Interviewer: What surface of the target does the binder cover?

Designer: A patch of strands and loops on dihydrolipoamide acyltransferase from Betaproteobacteria, where leucines, valines and a proline lie among charged residues. The binder is a nanobody. All structures and binding outcomes here are computed predictions, not measurements.

Interviewer: The target sequence is: MSRIVEVRIPKFPECWDSCGNCANGEVVVDDVLVLPGDRVEREDNLIVLETGKVALDIPTPSDGRVVELHVAAGDAVNEGQLILTLEIA

The starting nanobody is: QVQLVESGGGLVQAGGSLRLSCAASGFTVIDGLLRWYRQAPGKEREWVAAITPPYDTTYYADSVKGRFTISRDNAKNTVYLQMNSLKPEDTAVYYCNVLVRLDGRRPKDYWGQGTQVTVSA

Computed backbone of the complex, before any changes:
Amino acid sequence: MSRIVEVRIPKFPECWDSCGNCANGEVVVDDVLVLPGDRVEREDNLIVLETGKVALDIPTPSDGRVVELHVAAGDAVNEGQLILTLEIA
Amino acid sequence: QVQLVESGGGLVQAGGSLRLSCAASGFTVIDGLLRWYRQAPGKEREWVAAITPPYDTTYYADSVKGRFTISRDNAKNTVYLQMNSLKPEDTAVYYCNVLVRLDGRRPKDYWGQGTQVTVSA
């Protein structure tokens, strides 16, 4: 039996506020590293975000299999926005 | 190499229906995440619908749930978007998209040229 968990855009670190662009939350998906059906393990990166200053790798929080993918490269995204869903045991 | 060619767009009255087609070449539609996006003038491109290969799971943006249906025909290597109960707000260029892993370890997005859908009041 399995259950579905949501992986969402995290709240960004406070160093974000010091660069002036952080207040706008303009973050873009630079790359998507997985497809639906991929099995991932904790620590595996799911997507890369471009924040204007740094690229941020977003890892999976747990082992699982990617089910729904809700972002594409080039998408502007906000904190809390759904990235994908995982099927976990 | 990868090509996506949309068709089926046009002018339709509010409440009407259209079916969009996306003919794919350079990959098999079974292997990729197939999606429809749309972009209205002056707005950012928004996701509309997706169909995923492992389980043929379909999922939709809230704005189109219950009105639009994504499907695919594996024999024709074609993806469809059936659009019912159309509203003027659905007016946009509709793009077919695939995220697929061909030769490398990283998936890559490919986009079609778009097809115009115009819904008149």

Numbering runs sequentially along each chain, not by an antibody scheme. The first trial changes Tyr55 to Glu and Asp56 to Gly in the binder's CDR2, where neither holds a steady target contact. Should I worry about binding?

Designer: No, it is predicted to improve greatly. Neither new residue makes a lasting contact, but binder Pro53 now rests on target Pro36. The loop may settle differently, though neither mutation can be credited alone. Both carry forward into the reference, the best design so far.

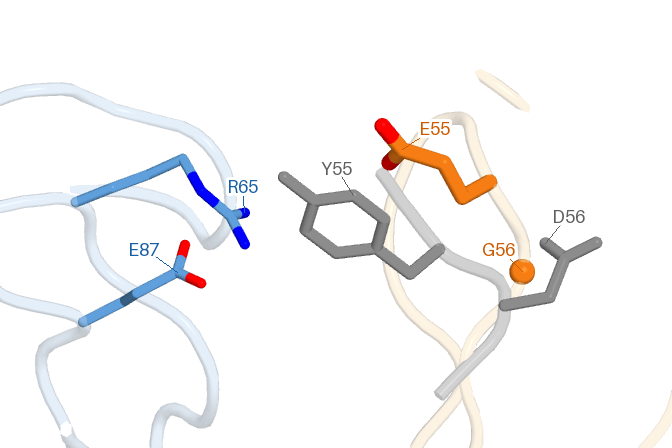
Tyr55 to Glu and Asp56 to Gly, with old side chains gray, new ones orange, and target Arg65 and Glu87 blue. Only one of the repeated predictions is pictured each time, with dashes for its possible hydrogen bonds; the description keeps to bonds found in a majority of the models.

Interviewer: Binder Pro54 touches target Pro36 in the starting design, but no longer does so steadily. Is Pro54 to Arg likely to reinforce the interaction?

Designer: Yes, the prediction is better, and Arg54 joins the reference. It has no consistent partner on the target, so its own contacts don't explain the gain.

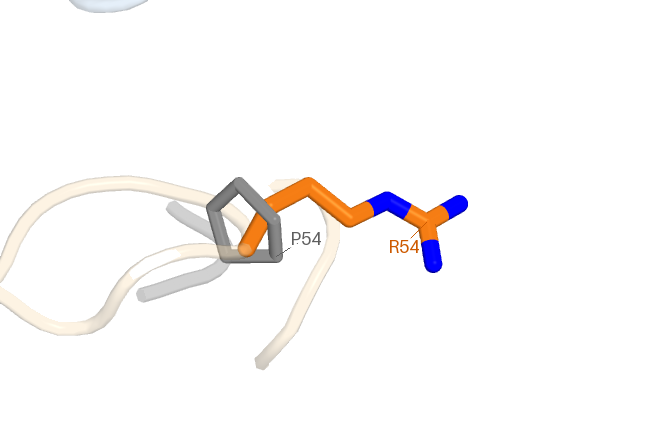
Pro54 to Arg, with no target residue near enough to draw.

Interviewer: In CDR1, Arg35 hydrogen-bonds to the backbone of target Val71. Is Arg35 to Tyr tolerated without loss of affinity?

Designer: No, predicted affinity falls sharply, so Arg35 stays. The variant can't be placed reliably on the target. Presumably a rigid ring cannot reach that backbone as arginine's long, flexible side chain does.

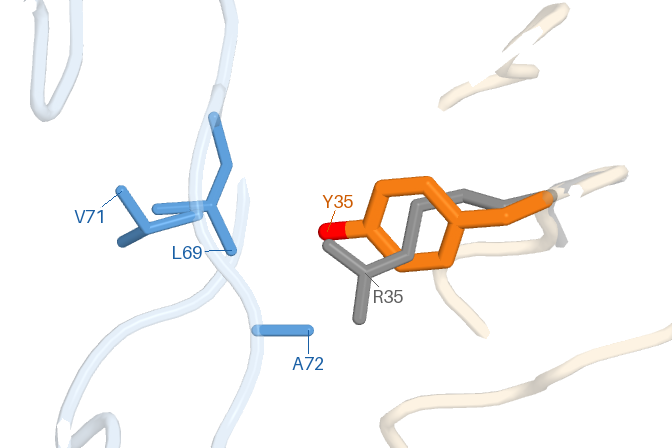
Arg35 to Tyr, overlaid on the reference pose by target Leu69, Val71 and Ala72.

Interviewer: Binder Leu33 sits against target Pro36 and Leu69. Might Leu33 to Trp wreck binding?

Designer: Yes, binding is predicted to be far worse. Tryptophan touches the same pair, but binder Tyr59 loses its packing and hydrogen bond with target Leu69, and framework Trp47 leaves target His70. The extra bulk probably pushes those neighbours off.

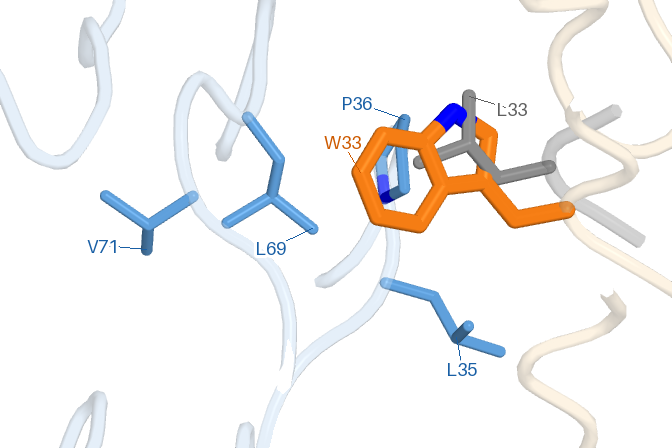
Leu33 to Trp among target Leu35, Pro36, Leu69 and Val71.

Interviewer: In the current reference, binder Glu55 forms a salt bridge with target Arg65. Would Glu55 to Leu strengthen the interaction?

Designer: No, it is expected to weaken it greatly. Leucine finds no stable contact. A greasy, uncharged side chain is probably a poor match for the positive charge nearby.

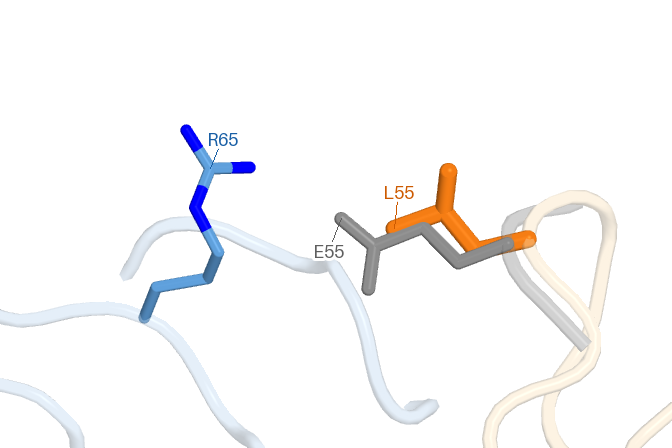
Glu55 to Leu beside target Arg65.

Interviewer: In CDR3, Arg106 lies against target Asp31 and Leu33, forming a salt bridge with the aspartate, while Pro107 covers target Leu33, Val34 and Leu35. Does affinity survive Arg106 to Phe with Pro107 to Leu?

Designer: No, the predicted loss is large, and no dependable binding arrangement emerges. Removing the charge or the proline's rigidity could be responsible, but this trial can't separate them.

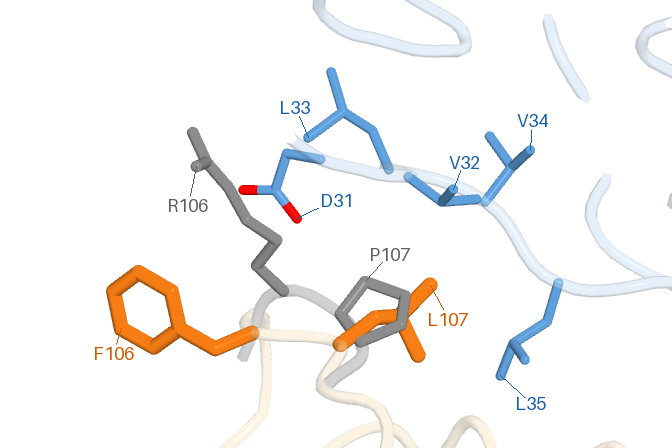
Arg106 to Phe and Pro107 to Leu, overlaid on the reference pose along target Asp31 through Leu35.

Interviewer: Should I be concerned about Arg106 to Lys alone, at that same contact with target Asp31 and Leu33?

Designer: No, predicted binding is about the same, and the reference keeps arginine. Lysine still pairs with Asp31 and leans on Leu33, which suggests that a positive charge on a long side chain is what counts.

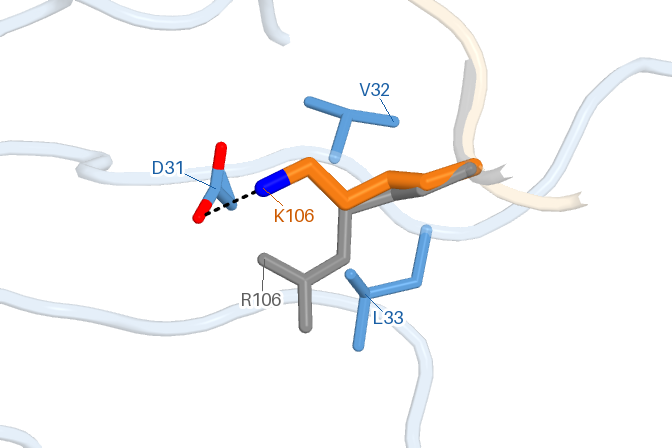
Arg106 to Lys by target Asp31, Val32 and Leu33.

Interviewer: Binder Arg101 forms a salt bridge with target Asp38, rests on target Leu35 and hydrogen-bonds to the backbone of target Leu33. Binder Asp109 only grazes target Ala72 and Ala73. Are Arg101 to Glu and Asp109 to Met together likely to reinforce binding?

Designer: No, they are predicted to undermine it badly, leaving the binder's placement uncertain. Glutamate facing Asp38 would plausibly turn attraction into repulsion, though the methionine may contribute.

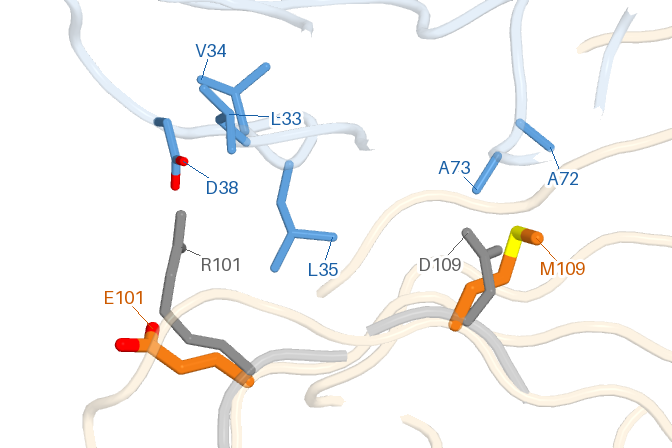
Arg101 to Glu and Asp109 to Met, overlaid on the reference pose near target Leu33, Leu35, Asp38, Ala72 and Ala73.

Interviewer: Binder Pro53 meets target Pro36, and binder Pro107 spans target Leu33 through Leu35. Is Pro53 to Ile with Pro107 to Ile tolerated?

Designer: No, computed affinity drops steeply. Ile107 keeps the same partners, but Ile53 has none. The binder loses Glu55's salt bridge, Arg101's backbone hydrogen bond and Arg106's packing against target Asp31. Its Tyr37 and Trp111 reach target Ala72, while its own Asp31 comes near the like-charged target Asp38. This looks like a shifted binder, and either mutation could cause it.

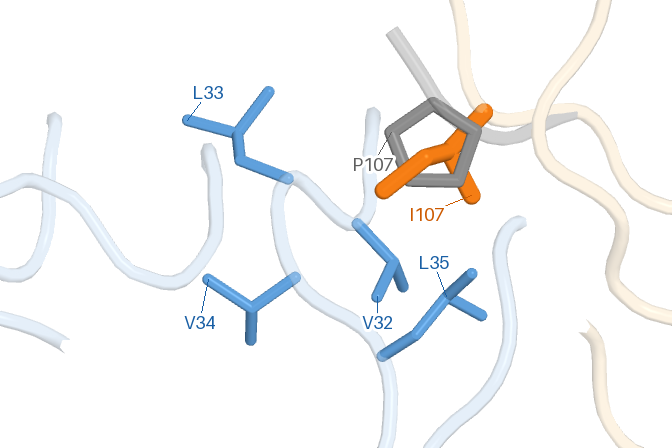
Pro107 to Ile against target Val32 through Leu35.

Interviewer: Could Pro53 to Phe on its own, at the contact with target Pro36, damage binding?

Designer: Yes, the prediction is far worse. Phenylalanine doesn't hold that contact, and the Glu55 bridge and Arg101 backbone bond disappear again. Binder Asp109 gains a hydrogen bond to the backbone of target Ala73, and binder Trp111 touches target Ala72, evidently without compensating. Proline probably shapes CDR2 to fit here.

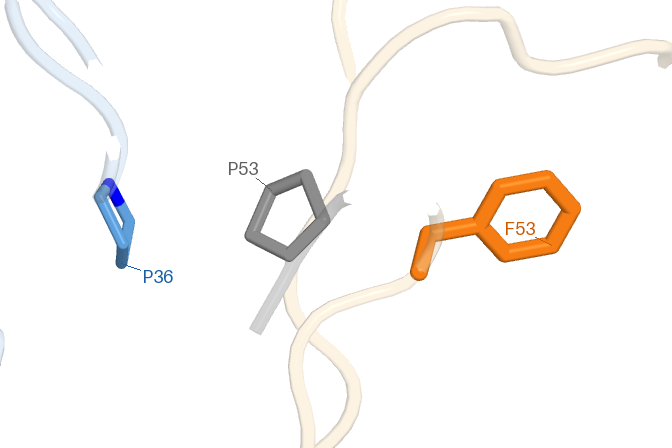
Pro53 to Phe near target Pro36.

Interviewer: Back at the salt bridge with target Arg65, is Glu55 to Asp likely to tighten the interaction?

Designer: No, it is predicted to stay much as it is, and Glu55 remains. The shorter aspartate makes no steady contact, so the bridge itself seems dispensable. Given the leucine result, negative charge or simple polarity may matter more.

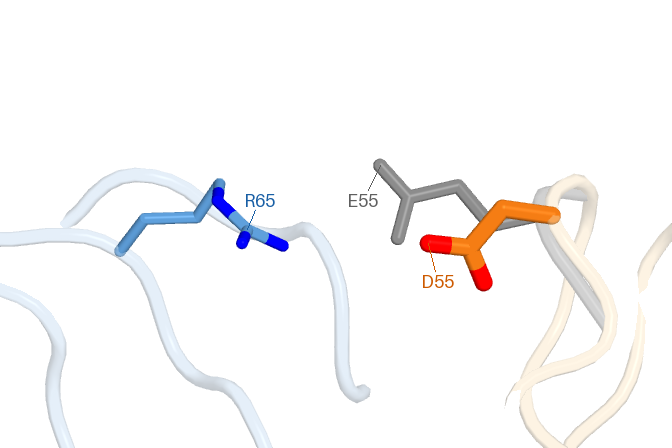
Glu55 to Asp beside target Arg65.

Interviewer: Binder Leu33 contacts target Pro36 and Leu69, and binder Asp109 brushes target Ala72 and Ala73. Can the design take Leu33 to Phe with Asp109 to Glu and keep its affinity?

Designer: No, a large loss is predicted. Glu109 settles against Ala72 and hydrogen-bonds to the Ala73 backbone, and Phe33 keeps leucine's partners. But binder Trp47 and Tyr59 lose the same contacts as with tryptophan at 33. That points to crowding by the ring, although it isn't isolated here.

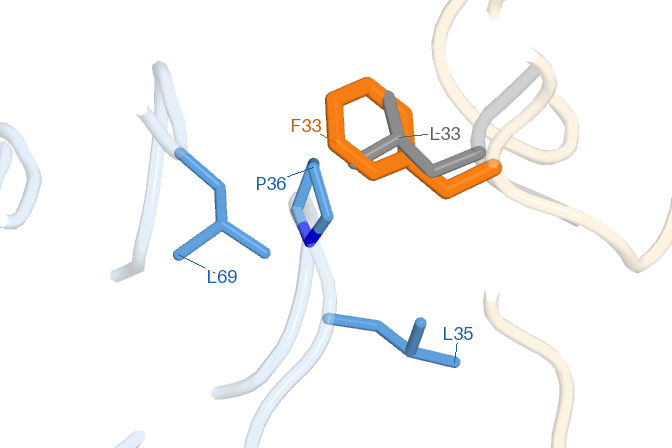
Leu33 to Phe among target Leu35, Pro36 and Leu69.

Interviewer: Binder Leu99 nestles against target Val32 and Leu35, and binder Pro53 against target Pro36. Should Pro53 to Glu with Leu99 to Tyr worry me?

Designer: Yes, modelled binding is much weaker. The nanobody docks differently, with Glu53 forming salt bridges to target Arg39 and Arg65, and Tyr99 lacking a regular partner. New charge pairs apparently don't make up for the original nonpolar fit.

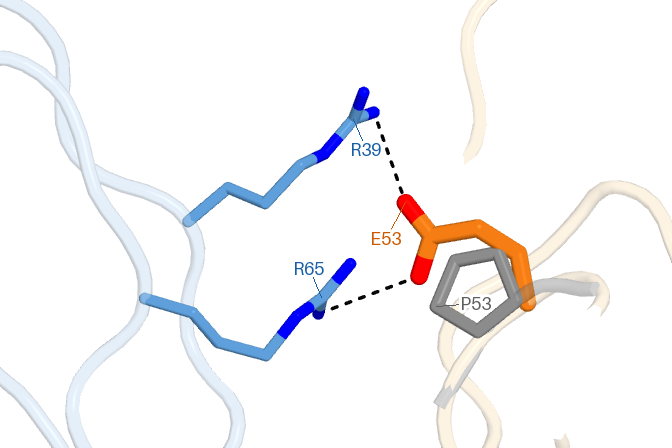
Pro53 to Glu by target Arg39 and Arg65, with the reference binder overlaid on the new pose.

Interviewer: Binder Tyr59 lies across target Glu68, Leu69 and His70 and hydrogen-bonds to the Leu69 backbone. Would Tyr59 to Thr reinforce the interaction?

Designer: No, it is predicted to weaken it severely. Threonine only skims Glu68, binder Trp47 comes off His70, and the Glu55 bridge goes. It is probably too short to place its hydroxyl where tyrosine does.

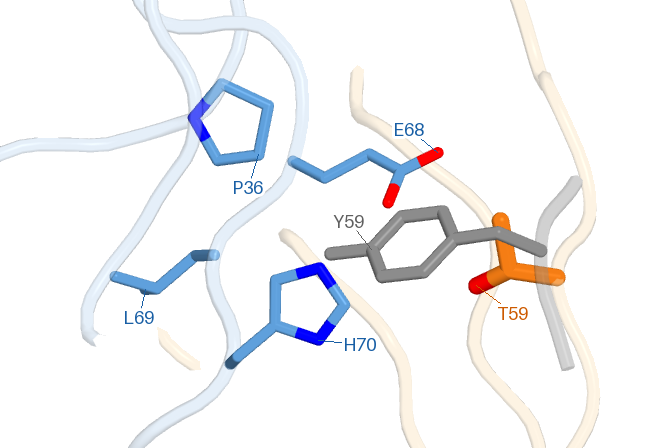
Tyr59 to Thr near target Pro36, Glu68, Leu69 and His70.

Interviewer: Is Leu33 to Phe with Tyr59 to Arg tolerated? Between them, the old residues cover target Pro36 and Glu68 through His70.

Designer: No, predicted affinity is lower. Phe33 retains Pro36 and Leu69, while Arg59 engages only Glu68, through packing and a salt bridge. The binder's Trp47 contact and Arg101 backbone bond are lost. The new bridge may explain why this loss is milder than in the other Phe33 trial, but that is an inference.

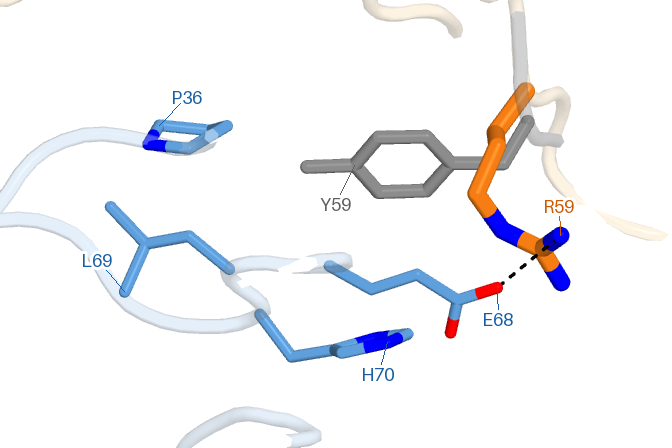
Tyr59 to Arg near target Pro36, Glu68, Leu69 and His70.

Interviewer: Tyr59 to Phe removes the hydroxyl from the residue that bonds to target Leu69. Is that a risk to binding?

Designer: Yes, binding is predicted to worsen greatly. The ring now touches only target Glu68, and binder Trp47 loses target His70. The hydroxyl's hydrogen bond seems to hold this part of the interface in place.

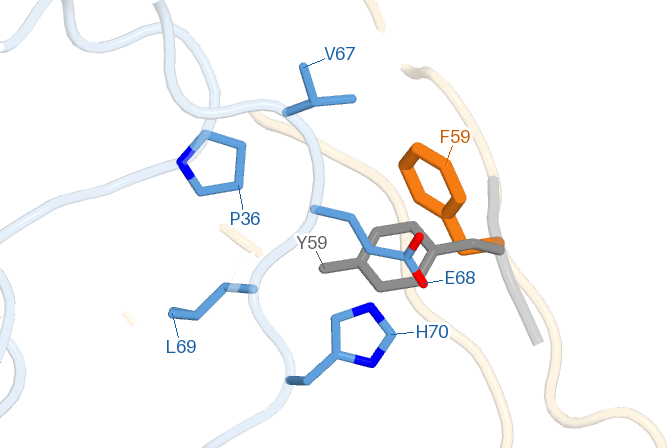
Tyr59 to Phe beside target Pro36 and Val67 through His70.

Interviewer: Binder Asp31 lightly touches target Leu35, and binder Pro107 lies along target Leu33 through Leu35. Are Asp31 to Thr and Pro107 to Arg together likely to strengthen binding?

Designer: No, it is expected to be far weaker, and no trustworthy pose results. Arginine probably suits that nonpolar stretch poorly, though threonine's share is unknown.

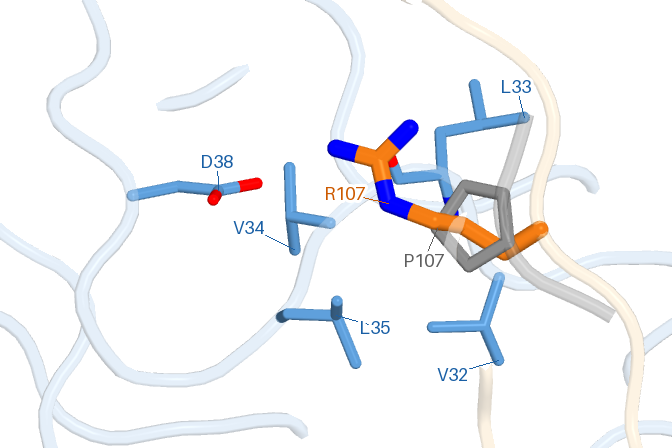
Pro107 to Arg, overlaid on the reference pose by target Val32 through Leu35 and Asp38.

Interviewer: Which design is best overall?

Designer: The one carrying Tyr55 to Glu, Asp56 to Gly and Pro54 to Arg. It is predicted to bind far better than the start, with a confidently modelled interface. Its sequence is: QVQLVESGGGLVQAGGSLRLSCAASGFTVIDGLLRWYRQAPGKEREWVAAITPREGTTYYADSVKGRFTISRDNAKNTVYLQMNSLKPEDTAVYYCNVLVRLDGRRPKDYWGQGTQVTVSA

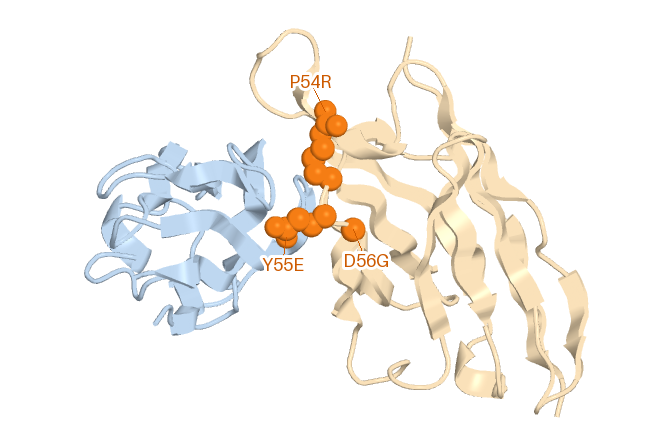
The final complex, with the target pale blue, the binder pale orange and side chains that differ from the start as orange spheres.

Interviewer: So what does this target want from a binder?

Designer: The predictions favor compact nonpolar side chains over target Val32 through Pro36 and Leu69, supplied by binder Leu33, Pro53, Leu99 and Pro107, though the evidence for the last two comes from paired mutations. They also favor hydrogen bonds to the target's backbone, from binder Arg35 to Val71 and from binder Tyr59 to Leu69, with framework Trp47 resting on target His70.

Around that core, they favor complementary charge: binder Arg101 facing target Asp38, arginine or lysine at 106 facing target Asp31, and either acid at 55 near target Arg65, in a loop with Arg54 and Gly56. They disfavor aromatic rings at binder positions 33 and 35, leucine at 55, replacing either interface proline, and losing the tyrosine hydroxyl at 59.